# Exploring a minibinder's interface with a bacterial cytoplasmic protein

The target is a bacterial cytoplasmic protein, or possibly one domain of it: MHKLCPTLGALALCFVGVAPARAQDPVQVAPNNFKVLLENDQVRVLDFHSKGEKVPMHSHPTYLTYDISGSGKTIYTSPDGKTTEREYKPGQTTWNGATTHATQSNGEIHVLLVELKTQPATKK

The starting minibinder: MSLIPYPPEGYPSRKEYLEKVLELLERMLRHAKKNHPDQPEEAQIMIRYIEELIEEIKEEIRRQ

Folding the sequences together gives this model.
Amino acid sequence: MHKLCPTLGALALCFVGVAPARAQDPVQVAPNNFKVLLENDQVRVLDFHSKGEKVPMHSHPTYLTYDISGSGKTIYTSPDGKTTEREYKPGQTTWNGATTHATQSNGEIHVLLVELKTQPATKK
Amino acid sequence: MSLIPYPPEGYPSRKEYLEKVLELLERMLRHAKKNHPDQPEEAQIMIRYIEELIEEIKEEIRRQ
């Protein structure tokens, strides 16, 4: 038995437009927190709102956040259980690589997200 | 183009909804350019895509 999996699979994971699995898509997993505002071939714009409830594990491709309003800190929990935190500051942007996490803030927050779609624009 | 969703409850018109989203995107873009000028190629690509989206929104607003 030899390896049939091409090593190029790792490179494809970096850029190939793998549609988010239904279970990991934030809009599917947490529809009360994430709403789609706009979408085109290149980006998806989400509105995120939380009153401090736990948001279950979800995945984003590369994305940008903008803190619209609110205050407090968010605890991010990765799949391996490690935690990080970020203080919310209205007007702040944060660049994020592709990530999978659960989140919980200690206050009410409202965030704009722009996700980079992994599919080439010419596919549409 | 992807489907543009209906506005959330509380917006009086699609034009006003798009104007609010446009305002937020423009604020986001300004801060991102000012505070993250050395971001990798993906960030520069995303900035370009956001600029293109902003122009699409402005065109849609004019059609309202």

All structures and binding outcomes here are computed predictions, not measurements.

## Both helices and the N-terminal loop

Mutant 1 changes the binder's M to D at position 46, Y to S at 49 and I to F at 50. The original residues cover a target patch including V43, W95, V114 and L116. Do these substitutions reduce affinity?

Result: Yes, predicted affinity falls sharply, and no reliable binding pose emerges. Putting a charge on this hydrophobic patch may contribute. The starting design remains the incumbent, the best so far and the basis of each mutant until something beats it.

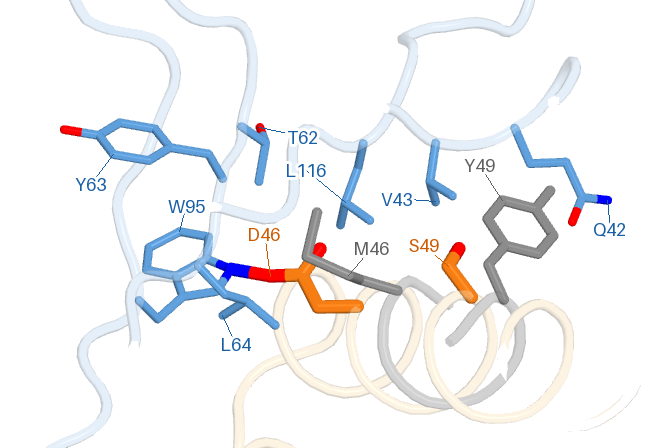
M to D at 46 and Y to S at 49 near target V43, W95 and L116, with old side chains gray, new ones orange and target residues blue. These views use one predicted model apiece and draw its polar contacts as dashes; the text goes by what most predictions agree on, which may be fewer bonds.

Binder Y17 hydrogen-bonds to the backbone of target L37, while H36 bonds to target T93 and touches W95. Gain, loss or no change from Y to L at position 17 and H to K at 36?

Result: A large predicted loss. The binder sits differently, with its L17 against target L37 and L112 and its K36 finding no lasting partner. Lysine may be a poor replacement for histidine's compact ring.

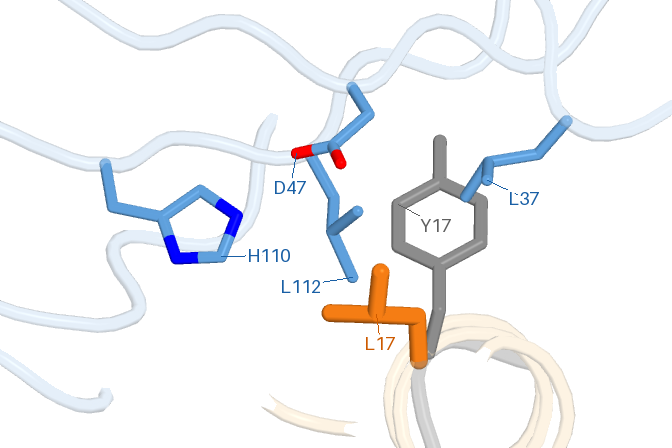
Y to L at 17 near target L37 and L112, with the old binder overlaid on the new pose.

Binder P5 touches target L37, and Y49 lies across target Q42, V43 and L116. What is the effect of P to V at position 5 and Y to G at 49?

Result: Neutral, as modelled, so the incumbent stays. Valine still touches target L37, and glycine's backbone hydrogen-bonds to target N40. The tyrosine ring appears dispensable.

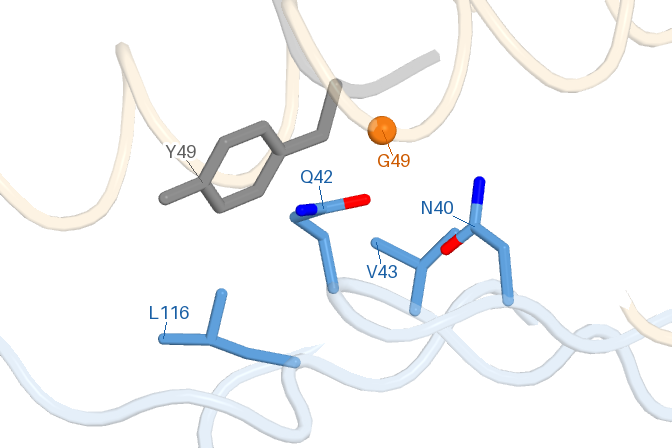
Y to G at 49 near target N40, Q42, V43 and L116.

## The central strands and their edges

Consider L to E at position 25 and I to R at 50, replacing residues that rest on target V45 and V114, respectively. Does this raise, lower or preserve binding?

Result: It greatly lowers predicted binding, leaving no dependable pose. Burying charges against valines probably costs favorable interactions with water and returns little.

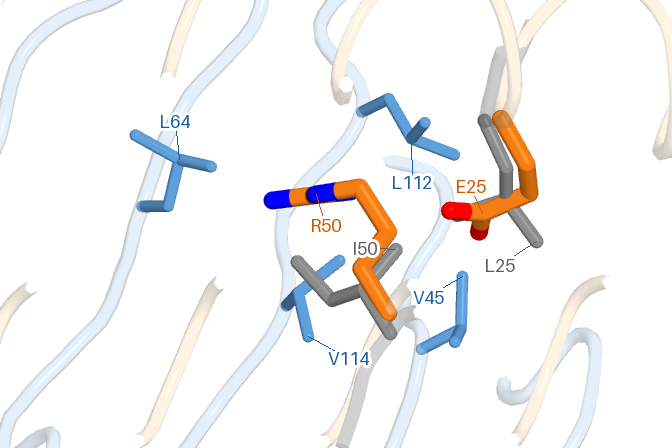
L to E at 25 and I to R at 50, overlaid on the earlier pose near target V45, L112 and V114.

Mutant 5 changes Y to F at position 17, beside target L37, and M to I at 28, where methionine spans target L64, T65, Y66, L112 and V114. Which word describes the consequence?

Result: Decline, predicted to be steep. Binder F17 lacks tyrosine's hydrogen bond, I28 misses target T65 and V114, and binder H36 loses its bonds to target T93. Branched isoleucine may lack the necessary reach.

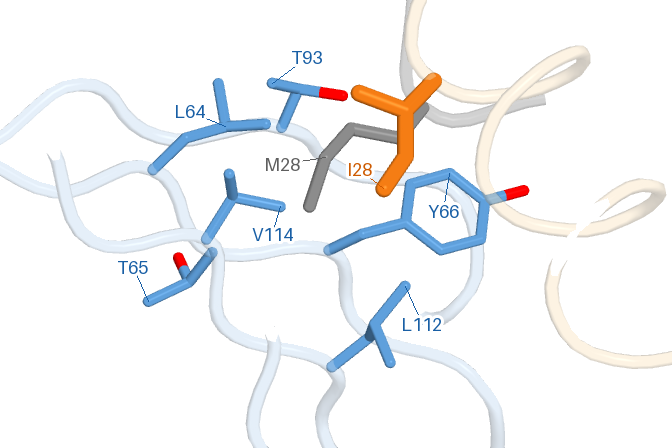
M to I at 28 near target L64, Y66, L112 and V114.

Binder S2 grazes target E39, while H31 hydrogen-bonds to target G91 and T93. Do S to K at position 2 and H to A at 31 reduce affinity?

Result: No, predicted affinity seems steady, and the incumbent stays. Lysine has no stable contact, and alanine meets target Y66. The histidine's bonds may offer little advantage over bonds to water.

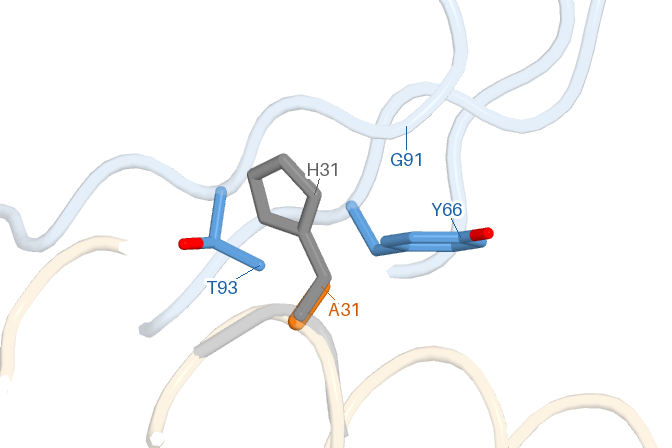
H to A at 31 near target Y66, G91 and T93, with the old binder overlaid on the new pose.

## Around target W95 and Y66

Mutant 7 changes P to R at position 5, M to H at 46 and E to R at 56. The originals contact target L37, the W95 patch and N40, respectively. Gain, loss or no change?

Result: A heavy computed loss. Binder R5 gains a salt bridge to target E39, but R56 only brushes target N40. Binder H46 misses target V114, and H36's bonds to target T93 disappear. A polar ring may fill methionine's hydrophobic site poorly.

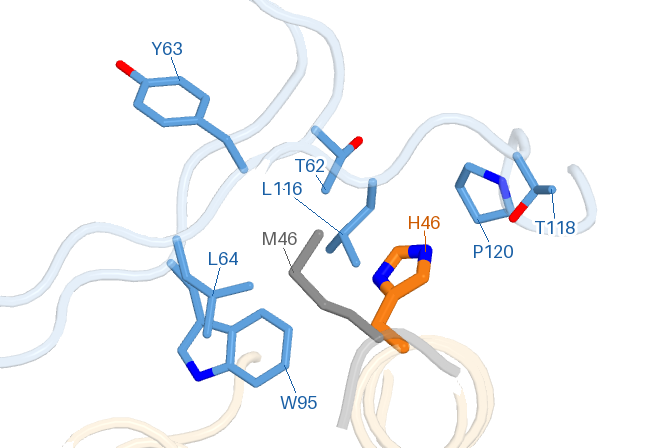
M to H at 46 near target T62, W95 and L116.

Binder R27 leans on target Y66, and E42 just reaches target T62. What is the effect of R to V at position 27 and E to Y at 42?

Result: Negative, in the prediction. Valine retains target Y66 and tyrosine meets target T62 and W95, but binder H36 stops bonding to target T93. The added ring may disturb that corner of the interface.

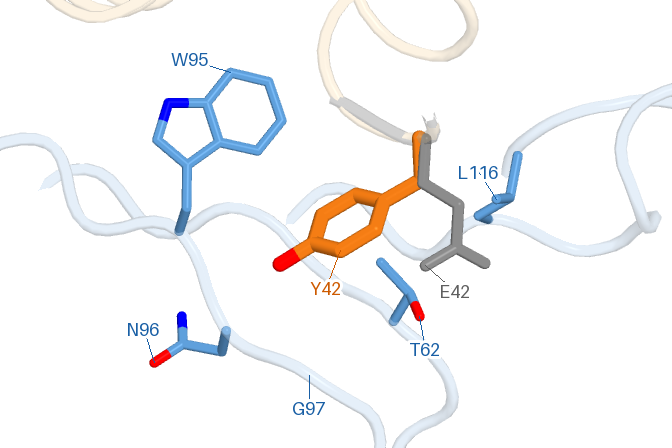
E to Y at 42 near target T62, W95 and L116.

Consider I to Y at position 4, M to Y at 28 and E to H at 52. Isoleucine touches target L38, methionine spans the central strands, and glutamate skims target Q42. Does binding rise, fall or hold?

Result: Predicted binding falls a long way. Binder Y4 adds target V36 and E39, and H52 hydrogen-bonds to target Q42. However, binder Y28 reaches target T93 while missing L112 and V114, suggesting that a rigid ring cannot follow methionine's path.

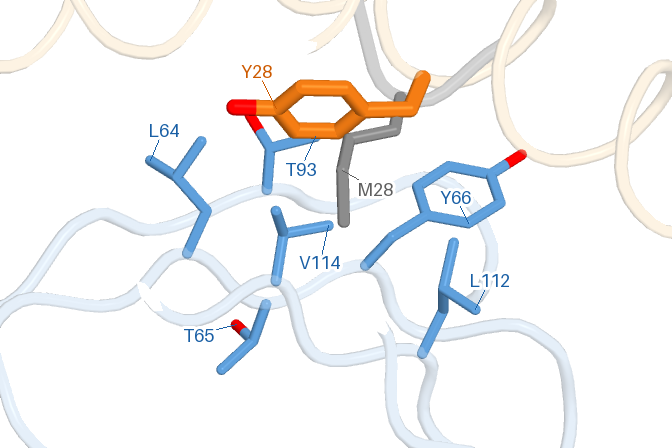
M to Y at 28 near target L64, Y66, T93 and V114.

Mutant 10 changes L to E at position 24, A to L at 32 and E to Q at 56. The originals contact target I68, L64 and N40, respectively. What verdict sums up the outcome?

Result: Decline, and the computed drop is large. Binder L32 and Q56 keep those partners, while E24 makes only glancing contact. A carboxylate beside hydrophobic target I68 is a plausible cause, as is crowding by the new leucine.

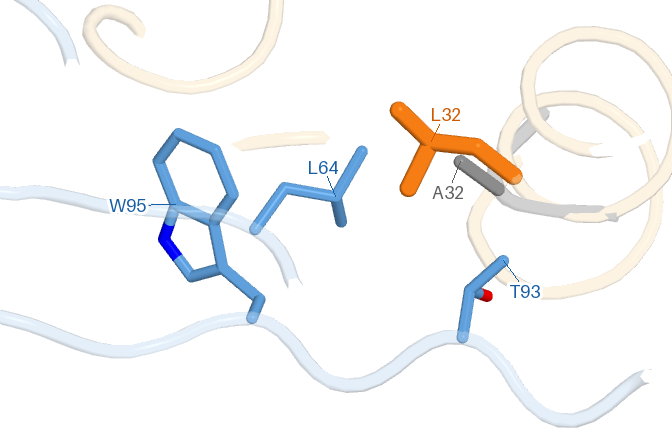
A to L at 32 near target L64, T93 and W95.

Binder L3 brushes target E39, and H31 bonds to target G91 and T93. Do L to N at position 3 and H to N at 31 reduce affinity?

Result: No, modelled affinity holds, and the incumbent stays. Binder N3 has no steady partner, while N31 touches target T93 without hydrogen bonding. Position 31 again looks tolerant.

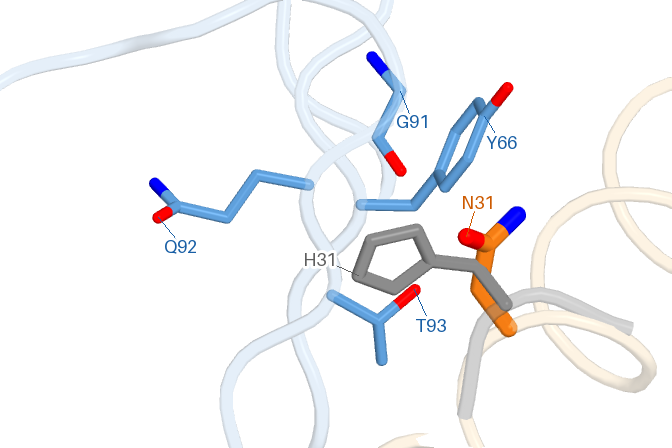
H to N at 31 near target Y66, G91, Q92 and T93.

Mutant 12 changes L to V at position 18, M to S at 28 and M to I at 46. The leucine grazes target L38, while both methionines spread over the strands around target V114. Gain, loss or no change?

Result: A large predicted loss. Valine has no lasting contact and serine retains only target Y66, though isoleucine still covers target W95, V114 and L116. Lost hydrophobic bulk at binder position 28 is the likeliest explanation.

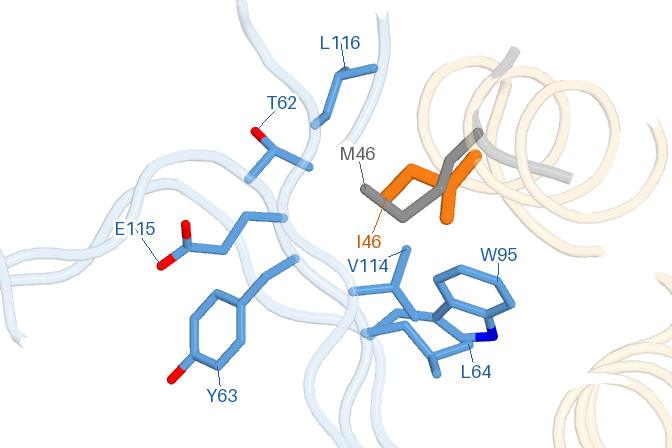
M to I at 46 near target T62, W95, V114 and L116.

## Target L37 and the hydrophobic face

Binder Y17 bonds to target L37, P40 has no steady contact, and A43 touches target W95. What is the effect of Y to F at position 17, P to E at 40 and A to L at 43?

Result: Positive for predicted binding, and all three substitutions enter the incumbent. Binder L43 and E42 lie against target W95, which the new glutamate brushes. Better coverage of that ring may help, though no substitution is tested alone. Phenylalanine still touches target L37 without the hydrogen bond, suggesting that mutant 5 suffers mainly from its isoleucine.

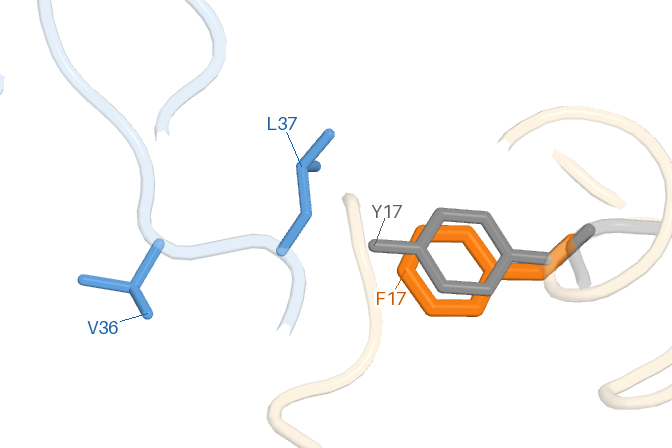
Y to F at 17 near target V36 and L37.

Consider P to I at position 5 and I to R at 45. In the new incumbent, the proline has no stable partner and the isoleucine skims target Q119. Does this raise, lower or preserve binding?

Result: It raises predicted binding, and both substitutions are carried forward. The new side chains make only light contact, binder I5 with target L37 and L38, and R45 with target L116. However, binder I4 gains a backbone-to-backbone hydrogen bond with target E39, and Y6 meets target V36. Removing proline may let the loop align with that strand.

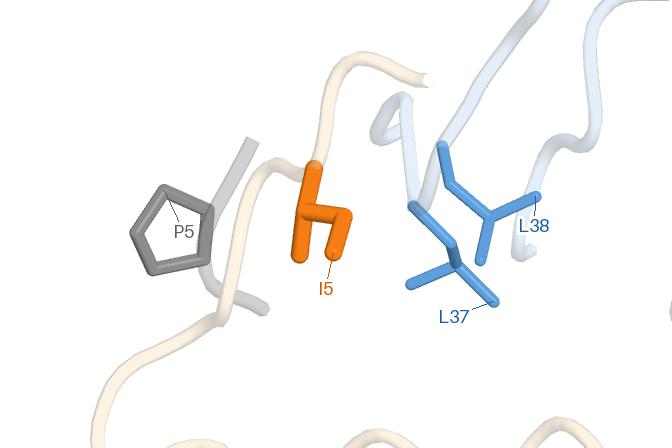
P to I at 5 near target L37 and L38, with the old binder overlaid on the new pose.

Mutant 15 changes L to V at position 24, L to M at 25 and H to E at 36. The originals contact target I68, L112 and T93, respectively. Which word fits the consequence?

Result: Decline, predicted to be severe. Valine meets target Y66, I68 and L112, but methionine makes only faint contact and glutamate loses target T93. The N-terminal loop's contacts also shift. Looser packing at binder position 25 or the missing histidine could be responsible.

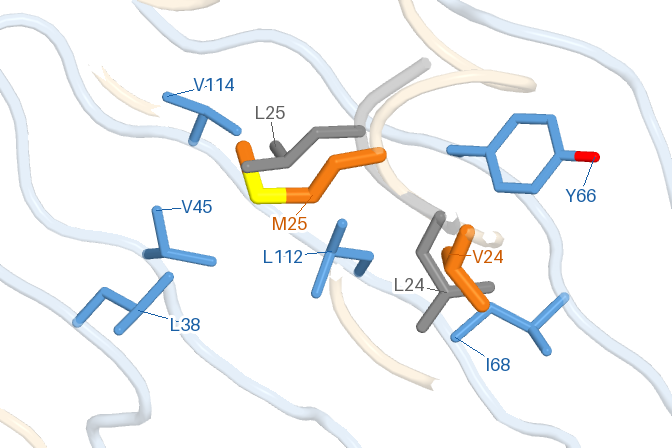
L to V at 24 and L to M at 25 near target V45, Y66, I68 and L112.

## The rims near target T93 and Q42

Binder S2 skims the loop around target N40, H31 contacts target Y66 and G91, and N35 grazes target T93. Do S to Q at position 2, H to F at 31 and N to L at 35 reduce affinity?

Result: No, computed affinity seems steady, so the incumbent stays. Glutamine and leucine remain peripheral, while phenylalanine keeps histidine's partners without its hydrogen bond. Binder H36 also loses its bond to target T93, so that bond alone seems unnecessary.

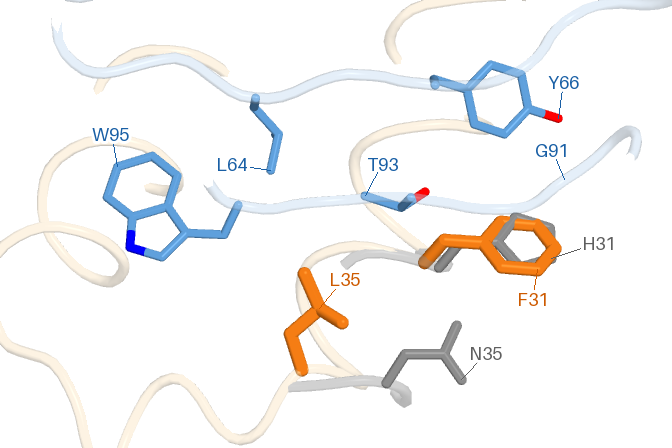
H to F at 31 and N to L at 35 near target Y66, G91, T93 and W95.

Binder M1 now lacks a steady contact, while Y49 covers target Q42, V43 and L116. Gain, loss or no change from M to Q at position 1 and Y to A at 49?

Result: No appreciable predicted change, and neither is kept. Glutamine meets target N40 and D41, and alanine retains only target Q42. A new bond from binder R45 to the backbone of target K117 may offset the lost packing.

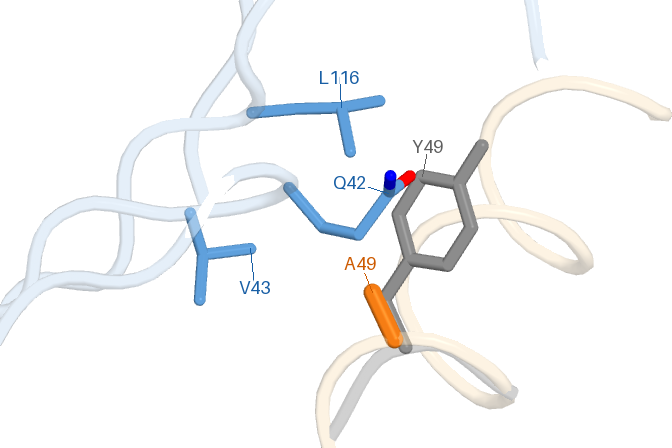
Y to A at 49 near target Q42, V43 and L116.

Mutant 18 pairs Y to A at position 49, removing the same ring, with E to Q at 56, where glutamate hydrogen-bonds to target N40. What is the effect?

Result: Neutral, by prediction. Alanine again touches target Q42, and glutamine preserves the bond to target N40. The charge seems optional, which points to position 24 or 32 as the trouble in mutant 10.

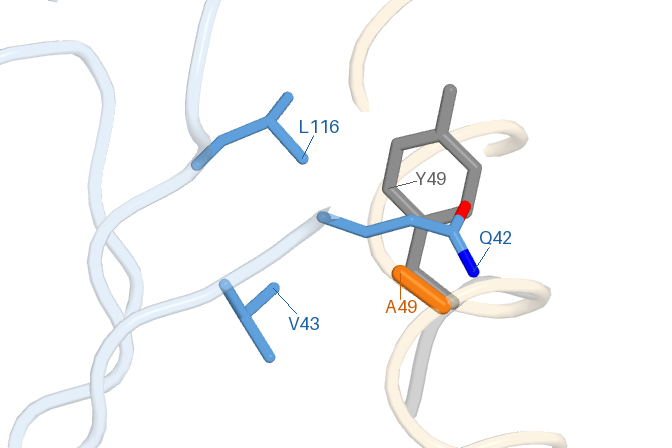
Y to A at 49 beside target Q42, V43 and L116.

## The whole interface

The best design is mutant 14, predicted to bind far better than the start. It carries P to I at position 5, Y to F at 17, P to E at 40, A to L at 43 and I to R at 45.

Its sequence: MSLIIYPPEGYPSRKEFLEKVLELLERMLRHAKKNHPDQEEELQRMIRYIEELIEEIKEEIRRQ

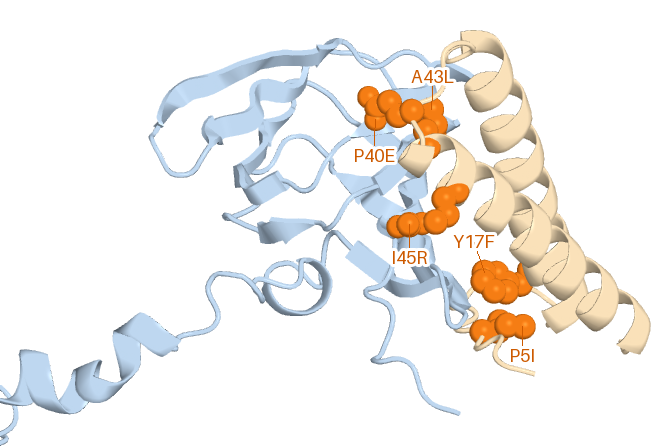
The final complex, with the target pale blue, the binder pale orange and side chains that differ from the start as orange spheres.

Because substitutions come in groups, each position's preferences are inferred. The predictions favor hydrophobic coverage of the target's strands. Flexible methionines at binder positions 28 and 46 reach across target L64, Y66, W95, L112, V114 and L116, supported by binder L24, L25 and I50. The better designs also put leucine at 43 against target W95 and keep an aromatic ring at 17 against target L37. The best adds a loop without proline at 5, whose backbone pairs with target L37 and E39.

Binder positions 31 and 49 accept varied side chains, and 56 accepts glutamine. H36 is safest retained, since both mutants replacing it fare badly. Above all, the predictions argue against charges at 24, 25, 46 or 50, and against exchanging either central methionine for a shorter, branched or ring-shaped side chain.